# Substitutions in a minibinder against a bacterial DinB-like domain-containing protein

The target is a bacterial DinB-like domain-containing protein.

Target sequence: MNVLNNTINRMEQLIREVPERIRKINKSEFESKPQPEKWSKKEILGHLCDSAVNNLSRFIRAQFEPRPFAILRYAQDDWVRCNKYQEKETEDLLALWVTLNHHIAYVVSKIPEERLSVVCDLGDAAFRDGDVEKNLLWLIEDYVVHMEYHLKQIIGKL

Starting binder sequence: EDEDEDEDELDSEEAREIFEQVMEKFKKSFKKAGFTEERIKDFRDFVKEQAREASDSEDVYKQVEFNARMEFRKQLYELADEDDDDDDDDDDNF

Structure prediction before any mutation:
């Protein structure tokens, strides 16, 4: 638990602070697609919900599936397209994002520390940091890193 | 040059020591990740600001190191996005 305290605290801070900043974005700007094949800010928030669903599954399965734990890609553009986030009410989307991440914070807070060292096999998703061991702890931290990267695209400097 | 800026921007010896300890952890990582000199400077500036802001908090090294590690990994996402002119596939498996 202590090794994840900063990560969990950061997640809780984002859940608490981000929705109000998103509410301040002009609706036209929030829903505007830069190009037909690029996500709007609203769709990026939707993608963060998809990331939450897929990573909640990974954080749970890594604790009991065979080692190394295989990270399988998911079809991110298809997920956003099928979810139709542009048509969803912004408050419903925010509530979804908040609720998913509250649950993730709860789940990861309950992972026995010895299971954080489960090695993950990322396949072709090579990360440029070289020899950094990719274990469950790394994956949970990276979940928040990925979230912050995308949140910067929506609301700017965090 | 970088040496000239470091001395003038941190008022606390504790903050300077934390900054240097954290930056030392990442020196080998910049080359492996393919960071440009500009990106390294941006990362250094971020860590310096974290050391300045956290100088009065308990467990300051741990906080600054955590923030630096998260920022470094965020910059890996940004770098990957800059190198890929197609779509979001490579950054989005997470």
């Amino acid at each position: 638990m202590n090794v994840l305290n900063n990560t969990i605290n950061r997640m809780e801070q984002l859940i608490r602070e981000v929705p109000e900043r998103i509410r301040k974005i002009n609706k036209s700007e929030f829903e505007s697609k830069p190009q037909p094949e690029k996500w709007s800010k609203k769709e990026i928030l939707g993608h963060l919900c998809d990331s939450a669903v897929n990573n909640l599954s990974r954080f749970i399965r890594a604790q009991f599936e065979p080692r190394p734990f295989a990270i399988l890609r998911y079809a991110q553009d298809d997920w956003v397209r099928c979810n139709k986030y542009q048509e969803k009410e912004t408050e419903d989307l925010l509530a979804l994002w908040v609720t998913l991440n509250h649950h993730i914070a709860y789940v990861v807070s309950k992972i026995p520390e010895e299971r954080l060292s489960v090695v993950c096999d990322l396949g072709d998703a090579a990360f440029r940091d070289g020899d950094v061991e990719k274990n469950l702890l790394w994956l949970i931290e990276d979940y928040v890193v990925h979230m912050e990267y995308h949140l910067k695209q929506i609301i700017g400097k965090l | 040059e970088d040496e000239d800026e470091d001395e003038d921007e941190l008022d606390s010896e504790e903050a300077r020591e934390i900054f240097e300890q954290v930056m030392e952890k990442f020196k080998k990582s910049f080359k492996k990740a393919g960071f440009t000199e500009e990106r390294i400077k941006d990362f250094r500036d971020f860590v310096k600001e974290q050391a300045r802001e956290a100088s009065d908090s308990e467990d300051v090294y741990k906080q600054v190191e955590f923030n630096a590690r998260m920022e470094f990994r965020k910059q890996l996402y940004e770098l990957a996005d800059e190198d890929d002119d197609d779509d979001d596939d490579d950054d989005d498996n997470f």

All structures and binding effects described here are computed predictions, not measurements.

## R73G and K74V

The first mutant puts R73G and K74V into binder helix 4 and is predicted to bind far worse than the starting design, which is the initial baseline. There, binder R73 forms salt bridges with target E141 and D142, hydrogen-bonds to the W138 backbone and lies against W138 and V145. Binder K74 pairs with target E148 and touches V145. The mutant cannot be placed reliably, plausibly because an acidic patch loses two positive partners at once.

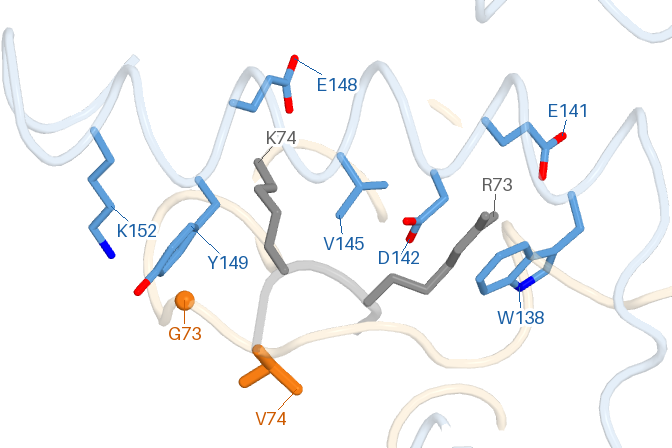
R73G and K74V overlaid on the baseline pose, with old side chains gray, new ones orange, and target W138, E141, D142, V145, E148, Y149 and K152 blue. Throughout, dashed lines are the polar contacts of just the one model drawn; only those that persist from model to model count as bonds in the text.

## F66T and E78Q

With F66T and E78Q, the modelled interaction gets much weaker. Both sit in binder helix 4, where F66 rests on target N6 and T7, while E78 lies against target Y149 and pairs with K152. Threonine offers much less surface than phenylalanine, and glutamine has no charge for a salt bridge. Either loss could be responsible, and there is no dependable complex to inspect.

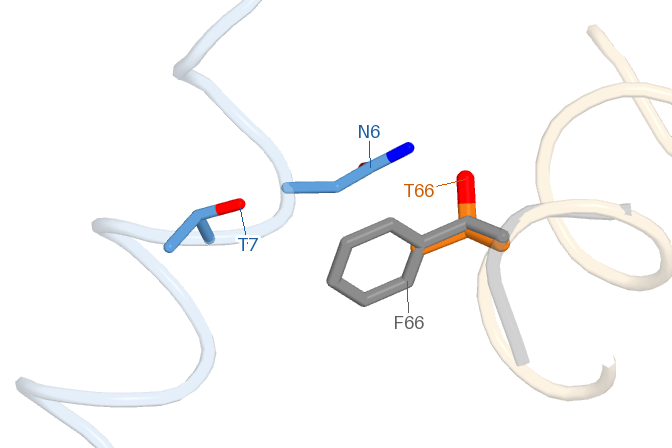
F66T overlaid on the baseline pose beside target N6 and T7.

## A33L and Y77A

Combining A33L in helix 2 with Y77A in helix 4 is expected to hurt badly. In the baseline, binder A33 only grazes target R128, whereas Y77 nestles among target F127, D142, V145, H146 and Y149 and hydrogen-bonds to D142. Removing that ring and its hydroxyl seems the likelier reason that no convincing pose emerges, although the larger residue at 33 may contribute.

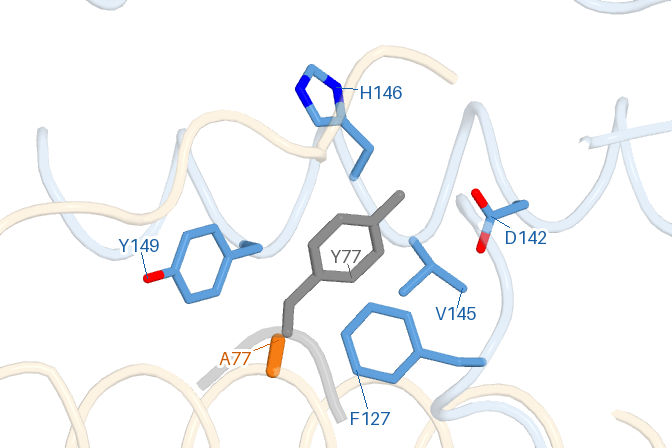
Y77A among target F127, D142, V145, H146 and Y149.

## R73G and N93G

The mutant carrying R73G and N93G is predicted to bind far worse, and its placement is uncertain. Binder N93, in the C-terminal tail, hydrogen-bonds to target R58 through its backbone, which glycine could in principle still do. Glycine at 73, however, cannot replace the arginine's salt bridges to target E141 and D142. Both mutants containing R73G suffer heavily, which implicates the arginine without isolating it.

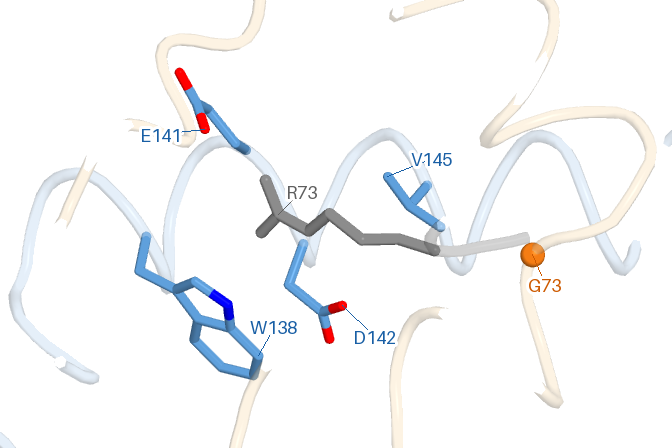
R73G overlaid on the baseline pose with target W138, E141, D142 and V145.

## R69G and M70L

R69G and M70L, neighbours in helix 4, leave predicted binding about the same and are not adopted. Binder position 69 gives up its salt bridge to target E141 and only brushes V132 and W138. Binder L70 touches target E141, whereas methionine lies on V144 and V145.

The binder also shifts. Its F66 leaves target N6 and T7 and its K32 loses a salt bridge to target D131, while its K25 settles against target D131 and V132, with a backbone hydrogen bond to D131. These gains may offset the losses.

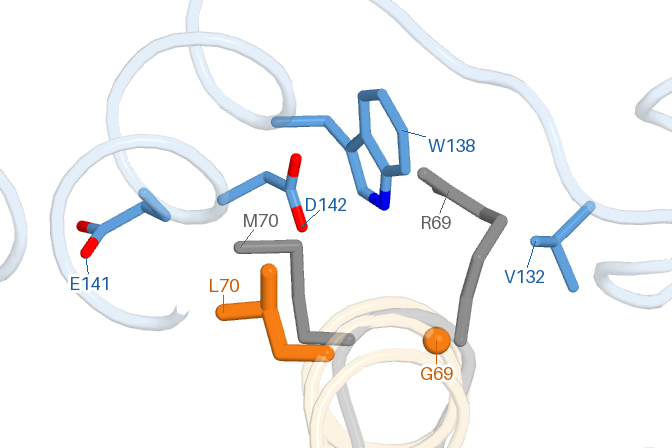
R69G and M70L near target V132, W138, E141 and D142, with the old binder overlaid on the new pose.

## L76I and D83F

The modelled interaction gets weaker with L76I in helix 4 and D83F in the loop after it. Binder I76 keeps leucine's contacts with target R128 and D129 and adds F127. Binder F83 finds no lasting partner, whereas the aspartate pairs with target R128. Elsewhere, binder K32 gains a contact with target G130, but binder R73 loses its salt bridge to target D142. The lost charge pairs probably outweigh the added packing.

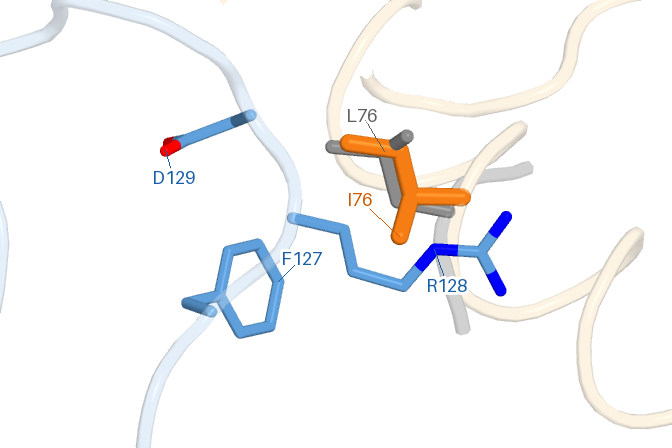
L76I beside target F127, R128 and D129.

## K74V and F94N

With K74V and F94N, the design is predicted to bind better, and this mutant becomes the baseline. Binder V74 gives up the salt bridge to target E148 and sits against V145, Y149 and K152.

At the binder's C terminus, F94 makes nonpolar contacts with target L122, F127 and W138. The asparagine instead hydrogen-bonds through its side chain to target N55 and D142 and touches H146, keeping the backbone bonds to S51 and Y74. Binder M70 also gains contact with target E141, and binder D92 adds a hydrogen bond to target Q76. The new polar network may explain the gain, but neither substitution is tested alone. Since valine is acceptable here, R73G looks the likelier cause of the first mutant's decline.

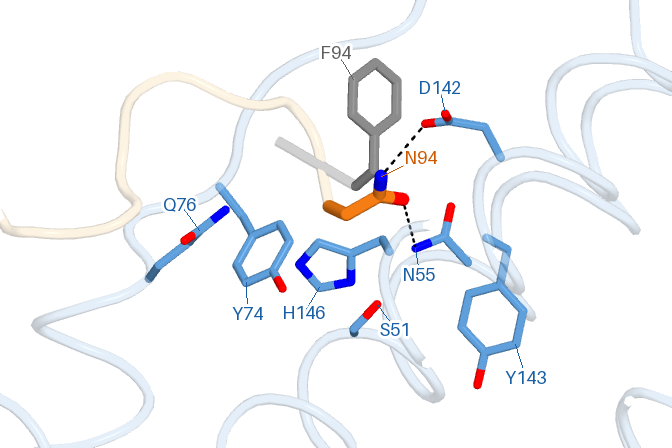
F94N with target S51, N55, Y74, Q76, D142, Y143 and H146.

## F66W and L76Q

F66W and L76Q together are expected to hurt relative to the new baseline. Binder W66 still covers target N6 and T7 and also reaches R10, while glutamine at binder position 76 touches target F127 in place of R128. Salt bridges from binder K32 to target D131 and from binder D83 to target R128 disappear, as does the contact of binder M70 with target V144. A bulkier ring, or a polar group replacing leucine, may disturb how the helix sits.

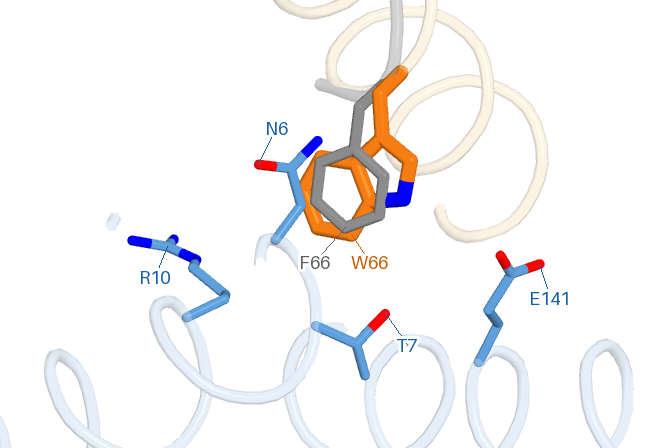
F66W beside target N6, T7, R10 and E141.

## D89Q and D92S

The tail substitutions D89Q and D92S make no appreciable difference to predicted binding, so the baseline stays. Binder Q89 reaches target W39, where the aspartate has no consistent partner. Binder S92 loses the aspartate's hydrogen bonds to target Q76 and only skims that residue and target R73. The salt bridge from binder K32 to target D131 also goes. Either these contacts matter little or the changes cancel.

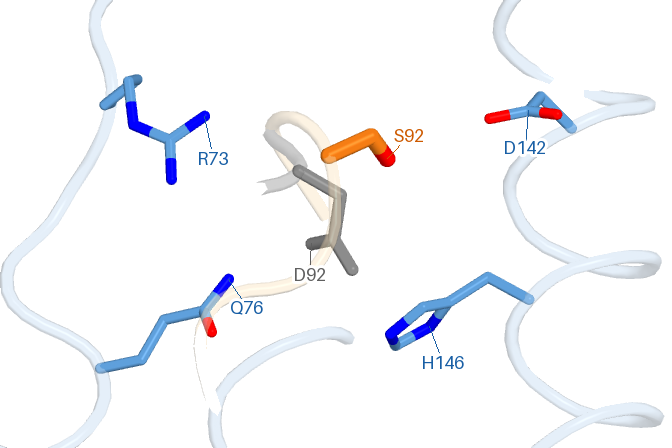
D92S with target R73, Q76, D142 and H146.

## E71K and N94F

Introducing E71K in helix 4 along with the reversion N94F makes the modelled interaction far weaker, with no trustworthy pose. In the baseline, binder E71 pairs with target K152, though it also lies near the like-charged E148. Lysine could suit E148 but would repel K152. The reversion removes the side chain that hydrogen-bonds to target N55 and D142. Because the starting design docks with F94, the charge reversal probably contributes, though its share is unknown.

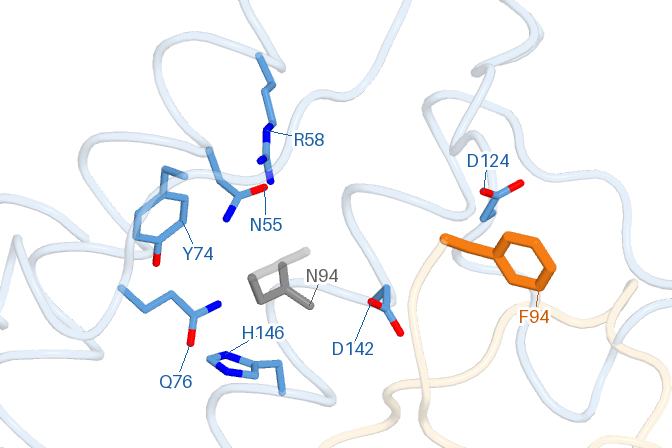
N94F overlaid on the baseline pose with target N55, R58, Y74, Q76, D124, D142 and H146.

## K32R and V74F

A mutant with K32R in helix 2 and V74F in helix 4 is predicted to bind worse. Binder R32 preserves the salt bridge to target D131. Binder F74 keeps target Y149 and K152 but trades V145 for E148, and binder M70 loses target V144. The ring may be too bulky to let the helix lie close against these two target valines.

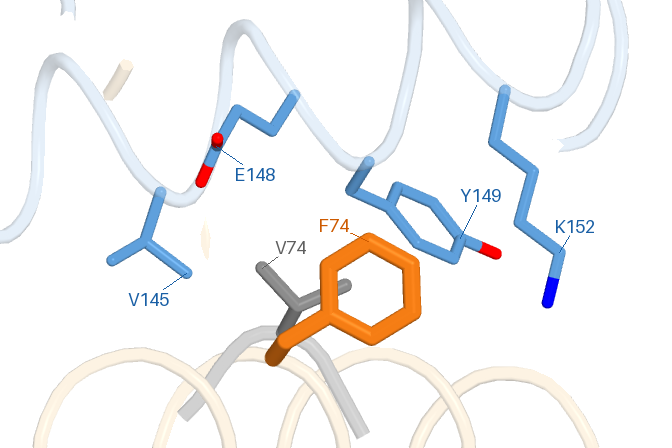
V74F against target V145, E148, Y149 and K152.

## K62I and F66V

K62I and F66V, both in helix 4, are expected to hurt severely, and the mutant has no well-defined binding mode. Binder K62 hardly reaches target N6 in the baseline, so the more obvious loss is the F66 ring over target N6 and T7. Together with the F66T mutant, this suggests that a short, branched side chain cannot span the gap, although both mutants carry a second substitution.

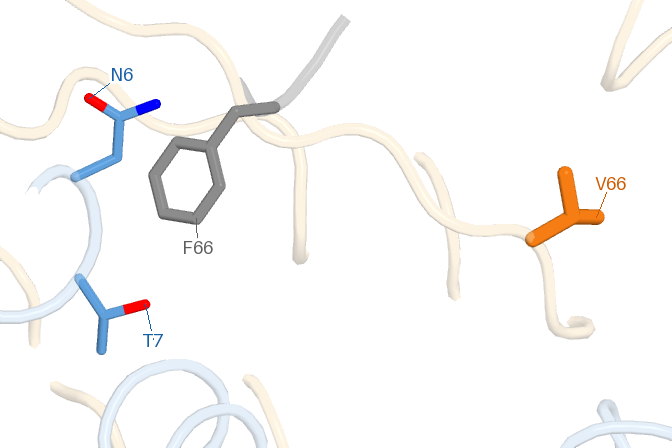
F66V overlaid on the baseline pose beside target N6 and T7.

## R73K and L76Q

Predicted binding gets worse with R73K and L76Q. Binder K73 retains the salt bridge to target E141 and the contact with V145, but loses arginine's hold on W138 and D142. Charge alone seems insufficient, perhaps because arginine's broad guanidinium group can engage more partners than lysine's single amine.

Glutamine at binder position 76 may share the blame, as it makes no stable contact. Binder L79 and D83 also let go of target R128, and binder K32 of target D131, while binder N93 gains a contact with target A125.

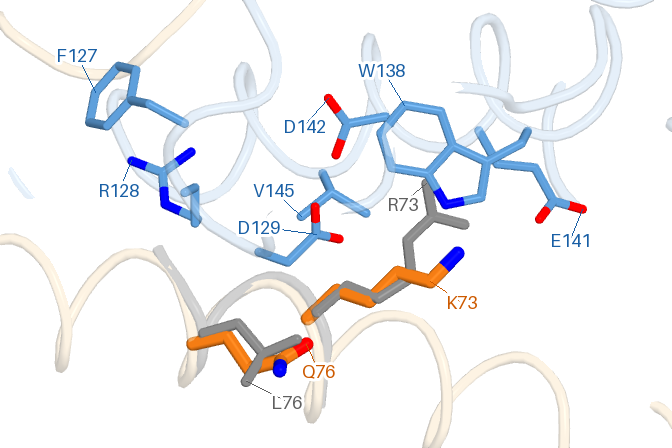
R73K and L76Q with target F127, R128, D129, W138, E141, D142 and V145.

## K62Y and N94H

The modelled interaction is essentially unchanged by K62Y and N94H, and neither is carried forward. Binder Y62, like the lysine, scarcely meets target N6. Binder H94 keeps the hydrogen bond to target D142 and the contact with H146, and its backbone bonds to target S51, N55 and Y74. Binder M70 loses its contact with target E141. Histidine appears able to fill much the same polar role as asparagine.

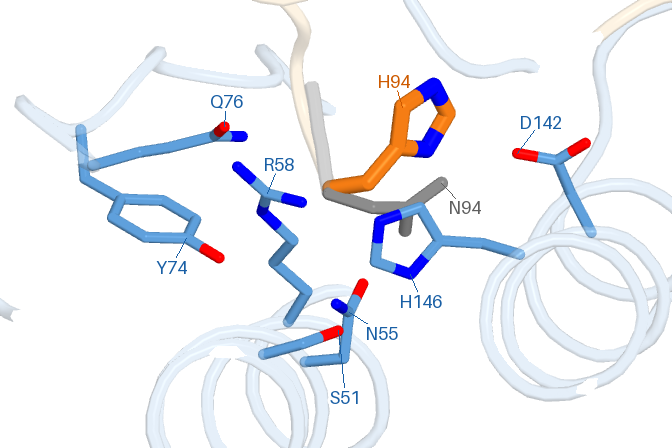
N94H with target S51, N55, R58, Y74, Q76, D142 and H146.

## Q63D and N93F

Q63D in helix 4 and N93F in the tail are expected to help, and both join the baseline. Binder D63 hydrogen-bonds to target N6, which the glutamine only grazes. Binder F93 keeps the backbone bond to target R58 and the contact with I71, and adds L122, F127, W138 and L139.

This is largely the hydrophobic patch that binder F94 covers in the starting design. The tail now fills it while keeping the polar bonds of N94, a plausible source of the gain, though D63 may also contribute.

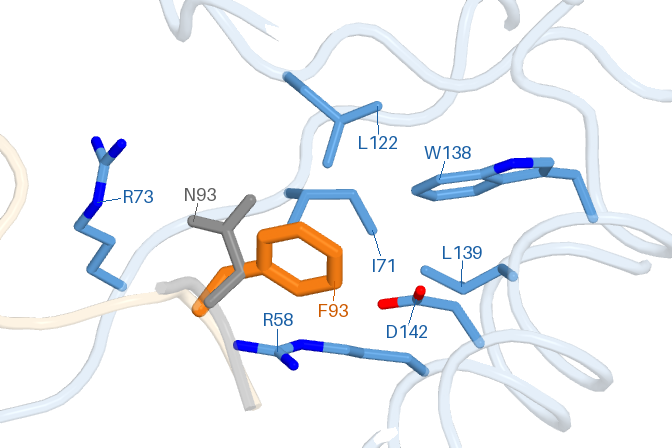
N93F among target R58, I71, R73, L122, W138, L139 and D142.

## F66W and R69K

Against the updated baseline, the mutant with F66W and R69K is predicted to bind worse. Binder W66 adds target R10 to the existing contacts with N6 and T7, and binder K69 keeps the salt bridge to target E141. The contacts do not explain the decline.

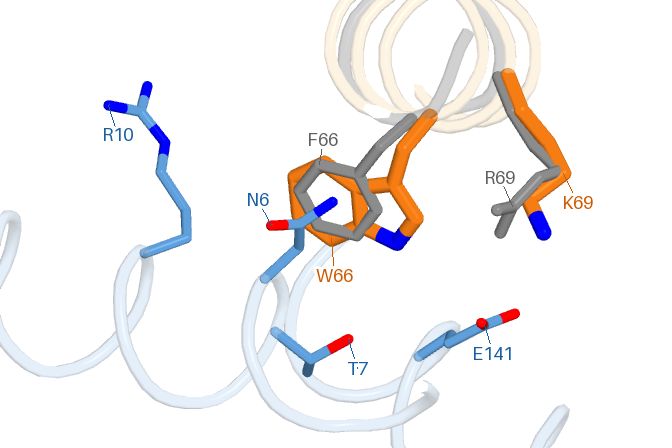
F66W and R69K beside target N6, T7, R10 and E141.

## F66W and L76Q with D63 and F93 present

When F66W and L76Q are repeated on the current baseline, the modelled interaction gets far weaker and the binder has no reliable placement. The substitutions replace the phenylalanine on target N6 and T7 and the leucine on target R128. As before, extra bulk at 66 or polarity at 76 may unsettle the helix, but it is unclear why the penalty is larger here.

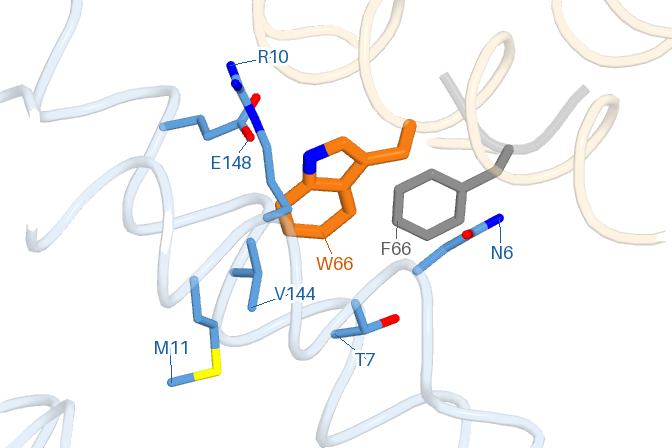
F66W overlaid on the baseline pose with target N6, T7, R10, M11, V144 and E148.

## Final design: Q63D, K74V, N93F and F94N

The best design carries Q63D, K74V, N93F and F94N. It is predicted to bind far better than the starting design, and its interface is modelled with confidence.

Final binder sequence: EDEDEDEDELDSEEAREIFEQVMEKFKKSFKKAGFTEERIKDFRDFVKEQAREASDSEDVYKDVEFNARMEFRVQLYELADEDDDDDDDDDDFN

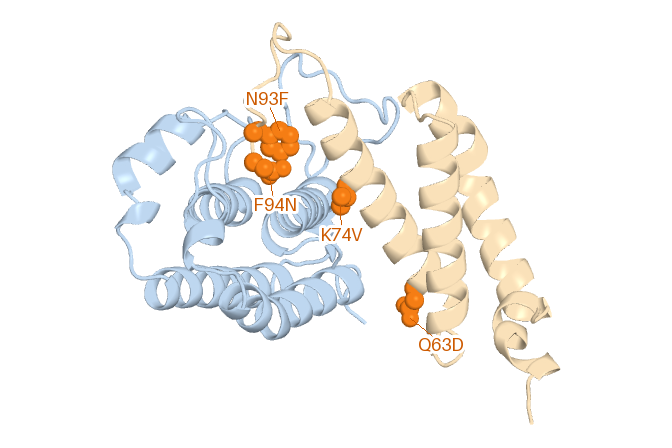
The final complex, with the target pale blue, the binder pale orange and the side chains that differ from the start as orange spheres.

## What the predictions favor

The predictions favor an interface built around binder helix 4. At its centre are arginine at 73, engaging target W138, E141 and D142, and tyrosine at 77, bonding to target D142 and lying against V145, H146 and Y149. Phenylalanine is preferred at 66, over target N6 and T7, with a compact valine at 74 and leucine at 76. Around this core, binder E71 and E78 pair with target K152, binder D83 pairs with target R128, and binder D63 bonds to target N6.

In the tail, the favored arrangement is phenylalanine at 93 for the hydrophobic patch around target L122, F127 and W138, followed by asparagine or histidine at 94 to hydrogen-bond with target D142. Binder positions 62, 69, 70, 89 and 92 tolerate at least some change.

Because substitutions come in pairs, the warnings for single positions are inferences. The predictions argue against replacing binder R73, even with lysine, removing the Y77 ring, or making F66 smaller or larger. They also disfavor a bulky ring at 74, glutamine at 76, a positive charge at 71 and loss of the acids at 78 or 83.